# Side-chain replacements in a minibinder against a BolA family protein

This site on a bacterial BolA family transcriptional regulator poses a mixed chemical problem. A helical face, bearing aliphatic, aromatic and charged side chains, lies beside a strand and histidine-containing loops. A binder must cover the nonpolar surface while compensating the polar groups that it takes away from water.

Target sequence: MSLQEERIIQIRRRLTEVFCPESLTVLDESDHHIDHVNTTKGEKGHFFVCIVAKAFENKNLVDCHRMVYSALCDFMKSDIHALRIQAKSS

Starting minibinder, 86 residues: MSFEEIAEKIKSMNITPENIKEVLEEVRRLLREEVSSEEQKRAIDEIIEDHAEDTAERARENPEGNPKKPVLALFESIVDILRQLA

Backbone model:
């Protein structure tokens, strides 16, 4: 199991615990980056999150962005270089 | 200026840990000129304000690293939100 696959598992676990989402997708987007810095040996990764949860009800997109970043803030230090988020309410 | 042209401009800038907040203000200006809705302009302002200090701190913590990387990462997240708002 690769480092990125382990990171995806842990990111999915955290978002499930925090948001109890109806739908959750977490993808590695390391091949989709502007500066060509990638995640070869232990570097932080590029991830996409698509999440549908009641927690986002009555939140604008910036609020949802803040909520997801807050849930993943410790991962931002060691595991996540860039995070692309699509968050929707149920 | 398109989002792709703005990205190329960021790559061409002389970015240092010391000037990142000035760089982010230029990025804010360029993004605001490109978008049309007030909701998009508000999102640009709020996301930059939320992350400007953290972006500068990330660059200072790795002085041998490339300070363009945290700026480009933030730029990508903003553009993604702007496209969702379009």
């Amino acid at each position: 199991m690769s480092l990125q696959e382990e990171r995806i598992i842990q990111i999915r676990r955290r978002l499930t615990e925090v948001f109890c989402p109806e739908s959750l997708t977490v993808l590695d987007e390391s091949d989709h980056h502007i500066d060509h810095v990638n995640t070869t040996k232990g570097e932080k990764g590029h991830f996409f999150v698509c999440i549908v949860a009641k927690a986002f009800e009555n939140k604008n997109l910036v609020d949802c962005h803040r909520m997801v970043y807050s849930a993943l803030c410790d991962f931002m230090k060691s595991d996540i270089h860039a995070l692309r988020i699509q968050a929707k309410s149920s | 200026m398109s989002f792709e042209e703005i990205a190329e401009k960021i790559k061409s800038m002389n970015i240092t840990p010391e000037n990142i907040k000035e760089v982010l203000e230029e990025v804010r200006r360029l993004l605001r000129e490109e978008v049309s809705s007030e909701e998009q302009k508000r999102a640009i302002d709020e996301i930059i304000e939320d992350h400007a200090e953290d972006t500068a701190e990330r660059a200072r913590e790795n002085p041998e690293g490339n300070p363009k990387k945290p700026v480009l990462a933030l730029f990508e997240s903003i553009v993604d939100i702007l496209r969702q708002l379009a």

Every structure and effect reported here rests on computational prediction, and none is measured. The binder initially meets the target mainly through its third and fourth helices. Each step is compared with the baseline, the best design up to that point.

## Phenylalanine in place of Ile81

This replacement is predicted to impair binding severely. Ile81, in binder helix 4, rests against target His65, whereas the variant cannot be placed reliably on the target. The aromatic ring may be too bulky for this position.

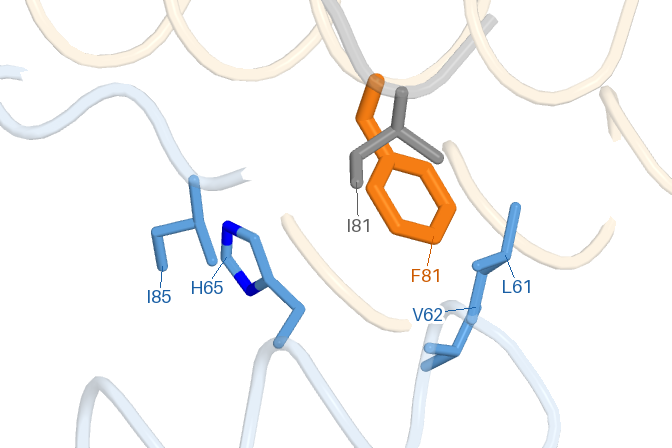
Phenylalanine (new, orange) in place of Ile81 (old, gray), with target Leu61, Val62, His65 and Ile85 (blue). Dashes in these pictures mark polar contacts in a single prediction; only those that persist from model to model count as bonds in the text.

## Serine in place of Asp80

Predicted binding is essentially unchanged, and the baseline stands. Serine keeps the packing between this helix 4 position and target Arg84 but gives up the salt bridge, suggesting that the charge pair contributes little.

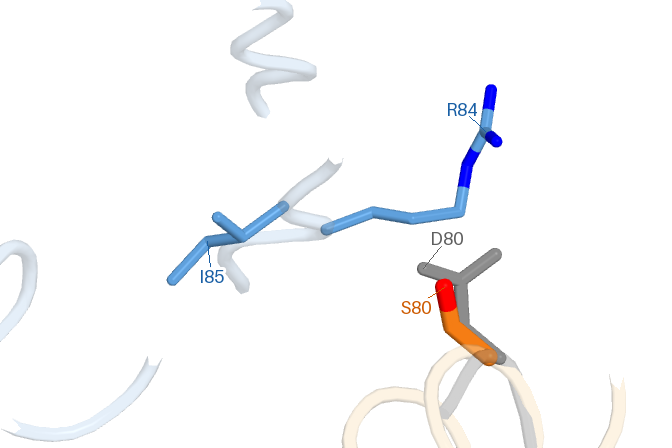
Serine in place of Asp80, with target Arg84 and Ile85.

## Arginines in place of Glu46 and His51

Together, these helix 3 replacements are computed to be unfavorable. Arg46 reaches target Val62 but turns a salt bridge with target Arg66 into a meeting of positive charges. Arg51 hydrogen-bonds to target Tyr69 and loses target His65. Repulsion is a plausible cause, although neither replacement is tested alone.

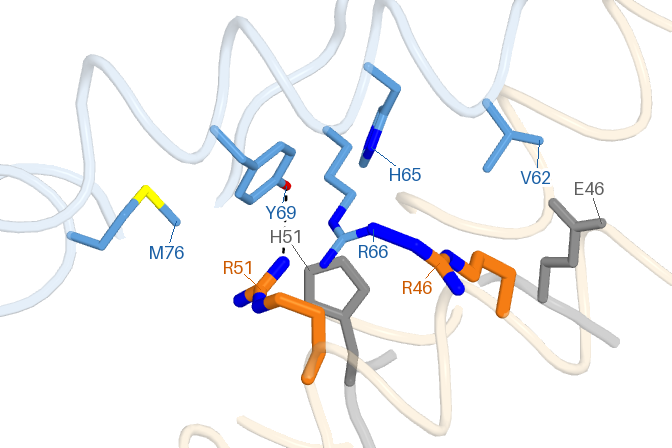
Arginines in place of Glu46 and His51, with target Val62, His65, Arg66 and Tyr69.

## Valine in place of Arg58

Valine is expected to hurt binding. From helix 3, Arg58 donates a hydrogen bond to the backbone of target Ile80. Valine has no side-chain donor and lies against target Lys77 instead. Arginine's reach and bonding apparently outweigh its proximity to the positive target Lys44.

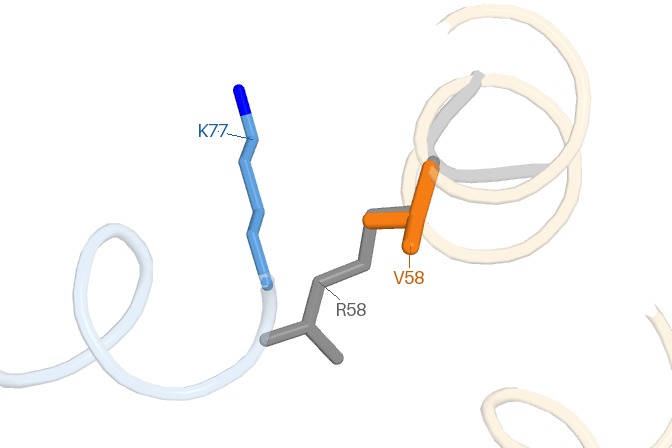
Valine in place of Arg58, with target Lys77 and the old binder overlaid on the new pose.

## Phenylalanine in place of Leu85

The predicted effect is positive, and the variant becomes the baseline. Leu85, in helix 4, touches target Leu61, yet phenylalanine finds no lasting partner, so local contacts do not explain the gain. The benefit may be indirect: the binder shifts, its His51 hydrogen-bonds to target His65, and its Arg58 engages target Tyr69 and Met76.

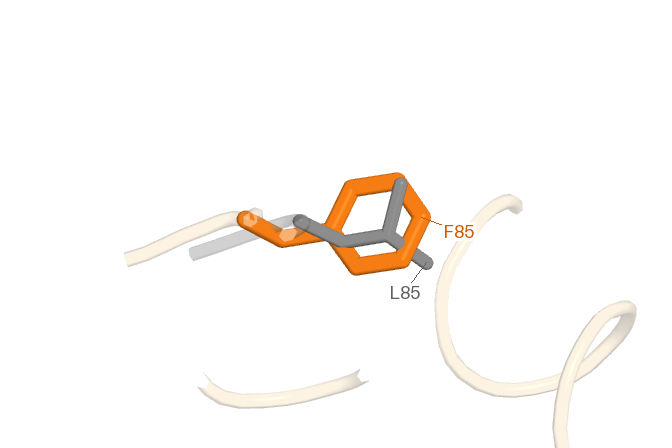
Phenylalanine in place of Leu85, with the old binder overlaid on the new pose and no target residue near enough to draw.

## Aspartate in place of Glu76 and methionine in place of Ile81

This helix 4 pair is predicted to impair binding. The shorter aspartate loses glutamate's packing and salt bridge with target Arg84, while methionine keeps target Leu61 and adds target His65. The binder moves, separating its Ile47 from target Val62 and its Arg58 from target Tyr69 and Met76. That displacement may account for the cost.

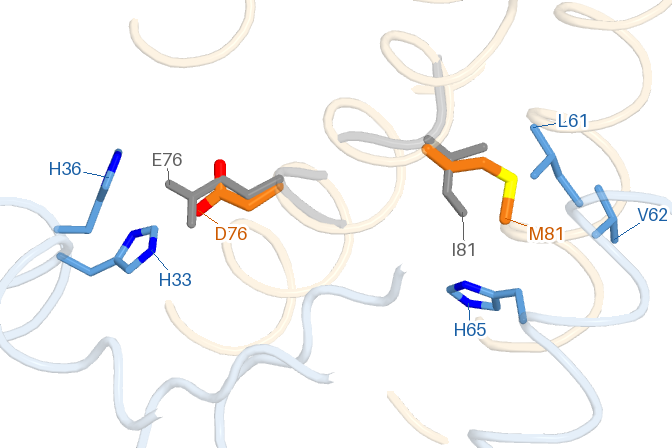
Aspartate in place of Glu76 and methionine in place of Ile81, with target His33, His36, Leu61 and His65, the old binder overlaid on the new pose.

## Leucine in place of Ile47, phenylalanine in place of Asp54 and glutamate in place of Thr55

These helix 3 replacements are computed to be favorable, and all are carried forward. Leucine covers target Val62 and His65, as isoleucine does. Position 54 trades a marginal contact with target Tyr69 for nonpolar packing against target Met76, and the previously unengaged position 55 now grazes that tyrosine. Binder Arg58 exchanges its bond to the tyrosine for bonds to the backbone of target Met76 and Ile80. The credit cannot be assigned to any one replacement.

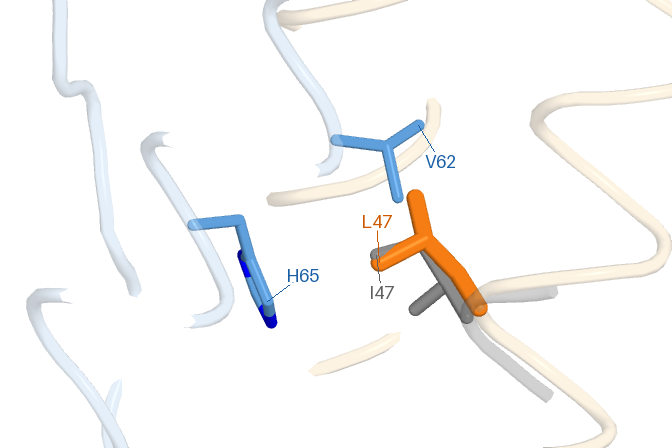
Leucine in place of Ile47, with target Val62 and His65.

## Asparagines in place of Arg58 and Ile81, and isoleucine in place of Ser77

The predicted effect is strongly negative. In the baseline, Arg58 bonds to the backbone of target Met76, Ile80 and His81, Ser77 bonds to that of target Ile85, and Ile81 meets target Leu61. The variant yields no trustworthy arrangement, plausibly because it removes a long donor, a hydroxyl and a nonpolar contact at once.

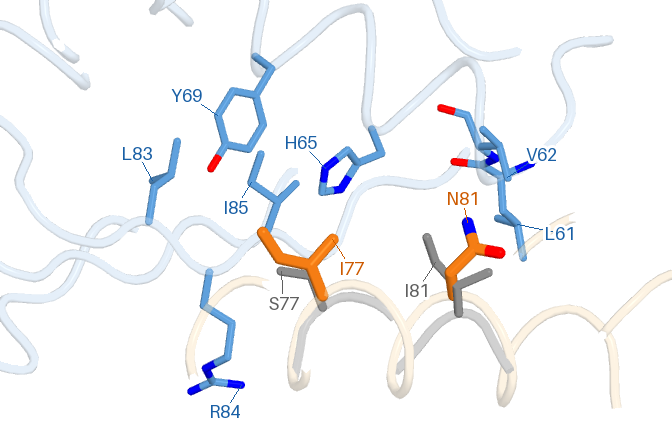
Isoleucine in place of Ser77 and asparagine in place of Ile81, overlaid on the earlier pose, with target Leu61, His65, Leu83 and Ile85.

## Isoleucine in place of Leu47 and lysine in place of Arg58

This step is expected to hurt binding. Position 47 keeps the same partners. Lysine preserves the charge and the bond to the backbone of target His81, but loses target Met76 and Ile80. Its single amine probably cannot span the acceptors reached by arginine's guanidinium, though Ile47 may share responsibility.

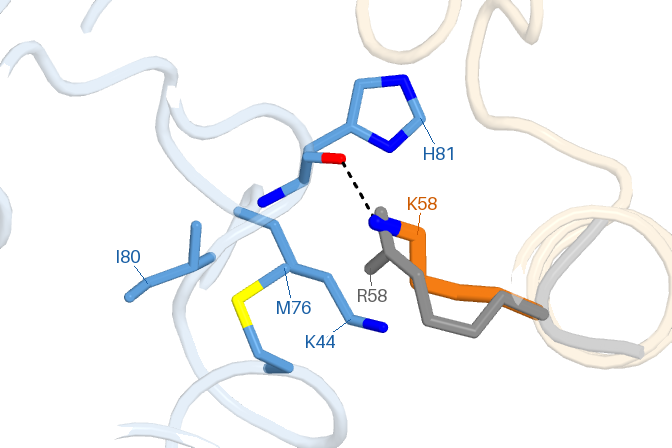
Lysine in place of Arg58, with target Lys44, Met76, Ile80 and His81.

## Valine in place of Phe54 and leucine in place of Phe85

The pair is predicted to improve binding and enters the baseline. Valine gives up target Met76 and only brushes target Tyr69, while the restored Leu85 regains target Leu61. That aliphatic contact may help, but phenylalanine is preferred at 85 in the starting background, so either the context matters or valine supplies the gain.

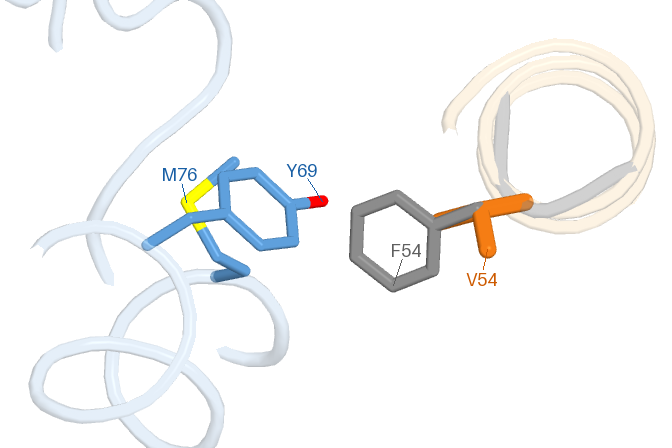
Valine in place of Phe54, with target Tyr69 and Met76.

## Glutamine in place of Glu76

The computed effect is neutral, so glutamate stays. Glutamine still lies against target Arg84 and removes a negative charge near target Glu29, which suggests that this repulsion costs little.

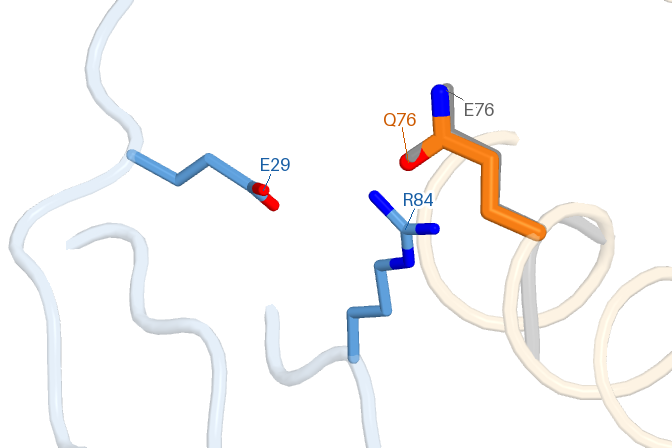
Glutamine in place of Glu76, with target Glu29 and Arg84.

## Histidine in place of Asn66, serine in place of Pro70 and valine in place of Glu76

The combination is computed to be highly unfavorable. The baseline holds target His81 through a backbone hydrogen bond from loop residue Asn66 and packing from Pro70 in helix 4. The bond disappears, and His66, Ser70 and Val76 merely skim target Asn38, His81 and Arg84, respectively. A loosened hold around the target histidine is a likely explanation, although the replacements are not separated.

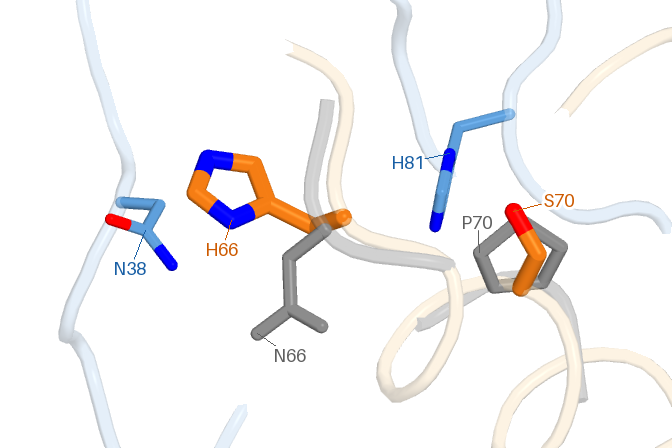
Histidine in place of Asn66 and serine in place of Pro70, with target Asn38 and His81, the old binder overlaid on the new pose.

## Phenylalanine in place of Leu47 and proline in place of Glu55

These replacements are expected to hurt binding greatly. Position 47 leaves target Val62 and His65 for a glancing contact with target Tyr69, which position 55 no longer reaches. The binder shifts, and its His51, Asn66 and Pro70 lose their contacts with target histidines. Both the ring's bulk and proline's tendency to disrupt helices could contribute.

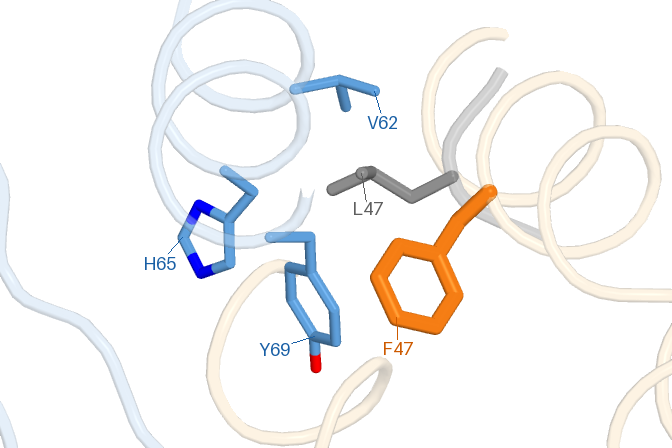
Phenylalanine in place of Leu47, with target Val62, His65 and Tyr69.

## Glycine in place of Glu76

Binding is predicted to remain about the same, and the baseline is kept. Glycine sheds most of the contact with target Arg84, along with the charge near target Glu29. Either both are minor or their effects cancel.

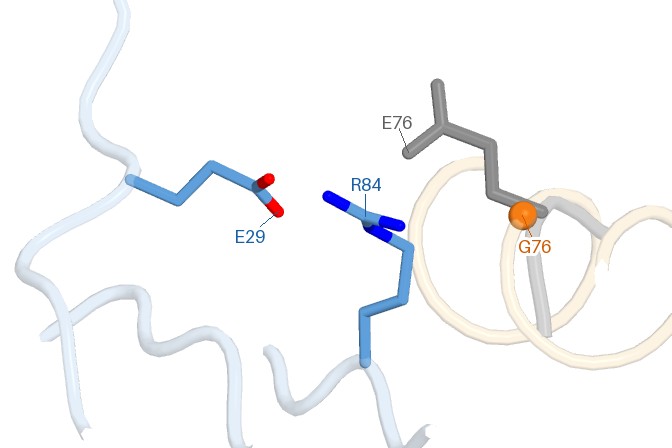
Glycine in place of Glu76, with target Glu29 and Arg84.

## Glutamate in place of Lys69

This charge reversal in helix 4 has no appreciable predicted effect and is not retained. Both side chains lie against target His46 and His81. Glutamate adds hydrogen bonds to them, but its approach to the negative target Asp31 may offset the benefit.

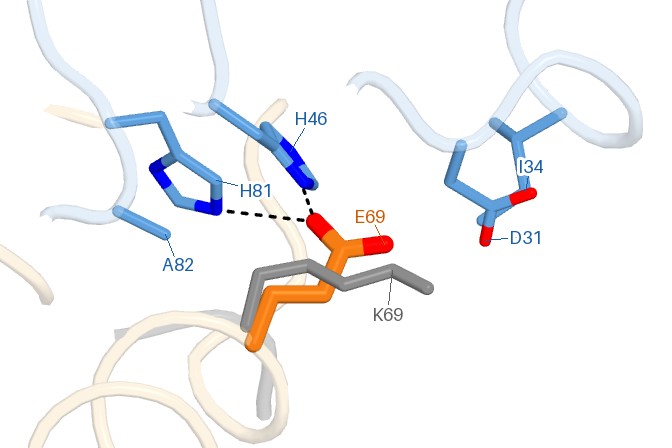
Glutamate in place of Lys69, with target Asp31, His46 and His81.

## Methionine in place of Arg58, histidine in place of Lys69 and glutamine in place of Ala73

A large negative effect is predicted. Methionine touches target Met76 but makes none of arginine's bonds to the target backbone. His69 exchanges target His81 for target Ile34, while Gln73, in helix 4, keeps alanine's strand contacts and bonds to target Glu29. Losing arginine fits the earlier steps as a cause, but the other replacements may contribute.

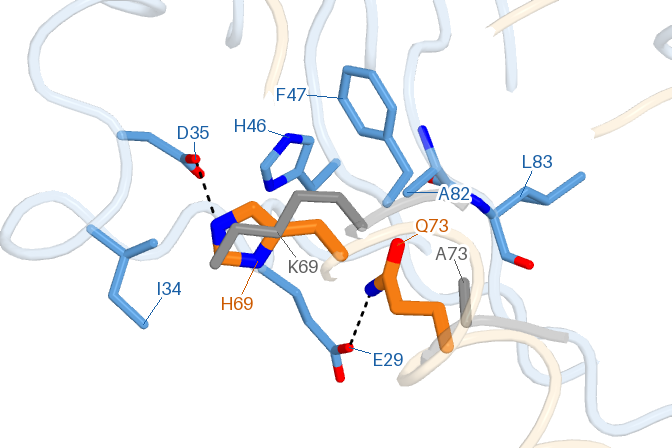
Histidine in place of Lys69 and glutamine in place of Ala73, with target Glu29, Ile34, His46, Ala82 and Leu83.

## The resulting design and what the predictions favor

The best design is the baseline formed by introducing Val54 and restoring Leu85. It differs from the start by Leu47, Val54 and Glu55, and is predicted to bind far better, with a confidently modelled interface.

Final sequence: MSFEEIAEKIKSMNITPENIKEVLEEVRRLLREEVSSEEQKRAIDELIEDHAEVEAERARENPEGNPKKPVLALFESIVDILRQLA

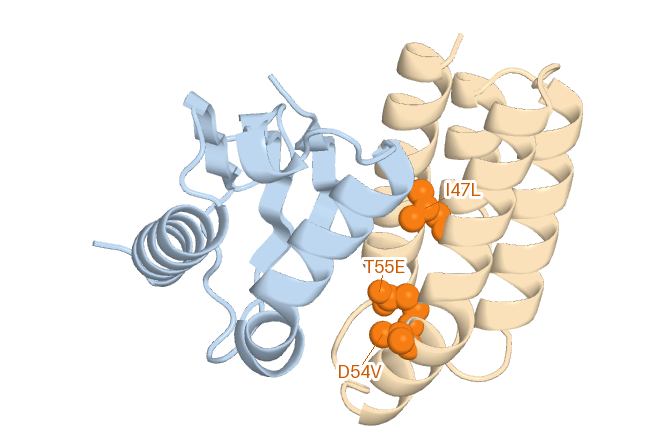
The final complex, with the target pale blue, the binder pale orange and side chains that differ from the start as orange spheres.

On binder helix 3, the predictions most consistently favor arginine at 58, donating hydrogen bonds to the backbone of target Met76, Ile80 and His81. Every variant lacking it fares worse, although only valine is tested alone. Combined replacements also support leucine at 47 against target Val62 and His65, and histidine at 51 beside target His65 and Tyr69. Acidic residues at 46 and 50 pair with target Arg66, though position 50 is never varied.

In the binder's loop and helix 4, the favored design holds target His81 with Asn66 and Pro70, sets the small Ala73 and the hydroxyl of Ser77 against the target strand, and covers target Leu61 with Ile81, Gln84 and Leu85. Binder positions 69, 76 and 80 tolerate the single replacements tried. The predictions disfavor phenylalanine at binder position 81 and, with less certainty about individual causes, phenylalanine at 47, proline at 55 and positive charge facing target Arg66.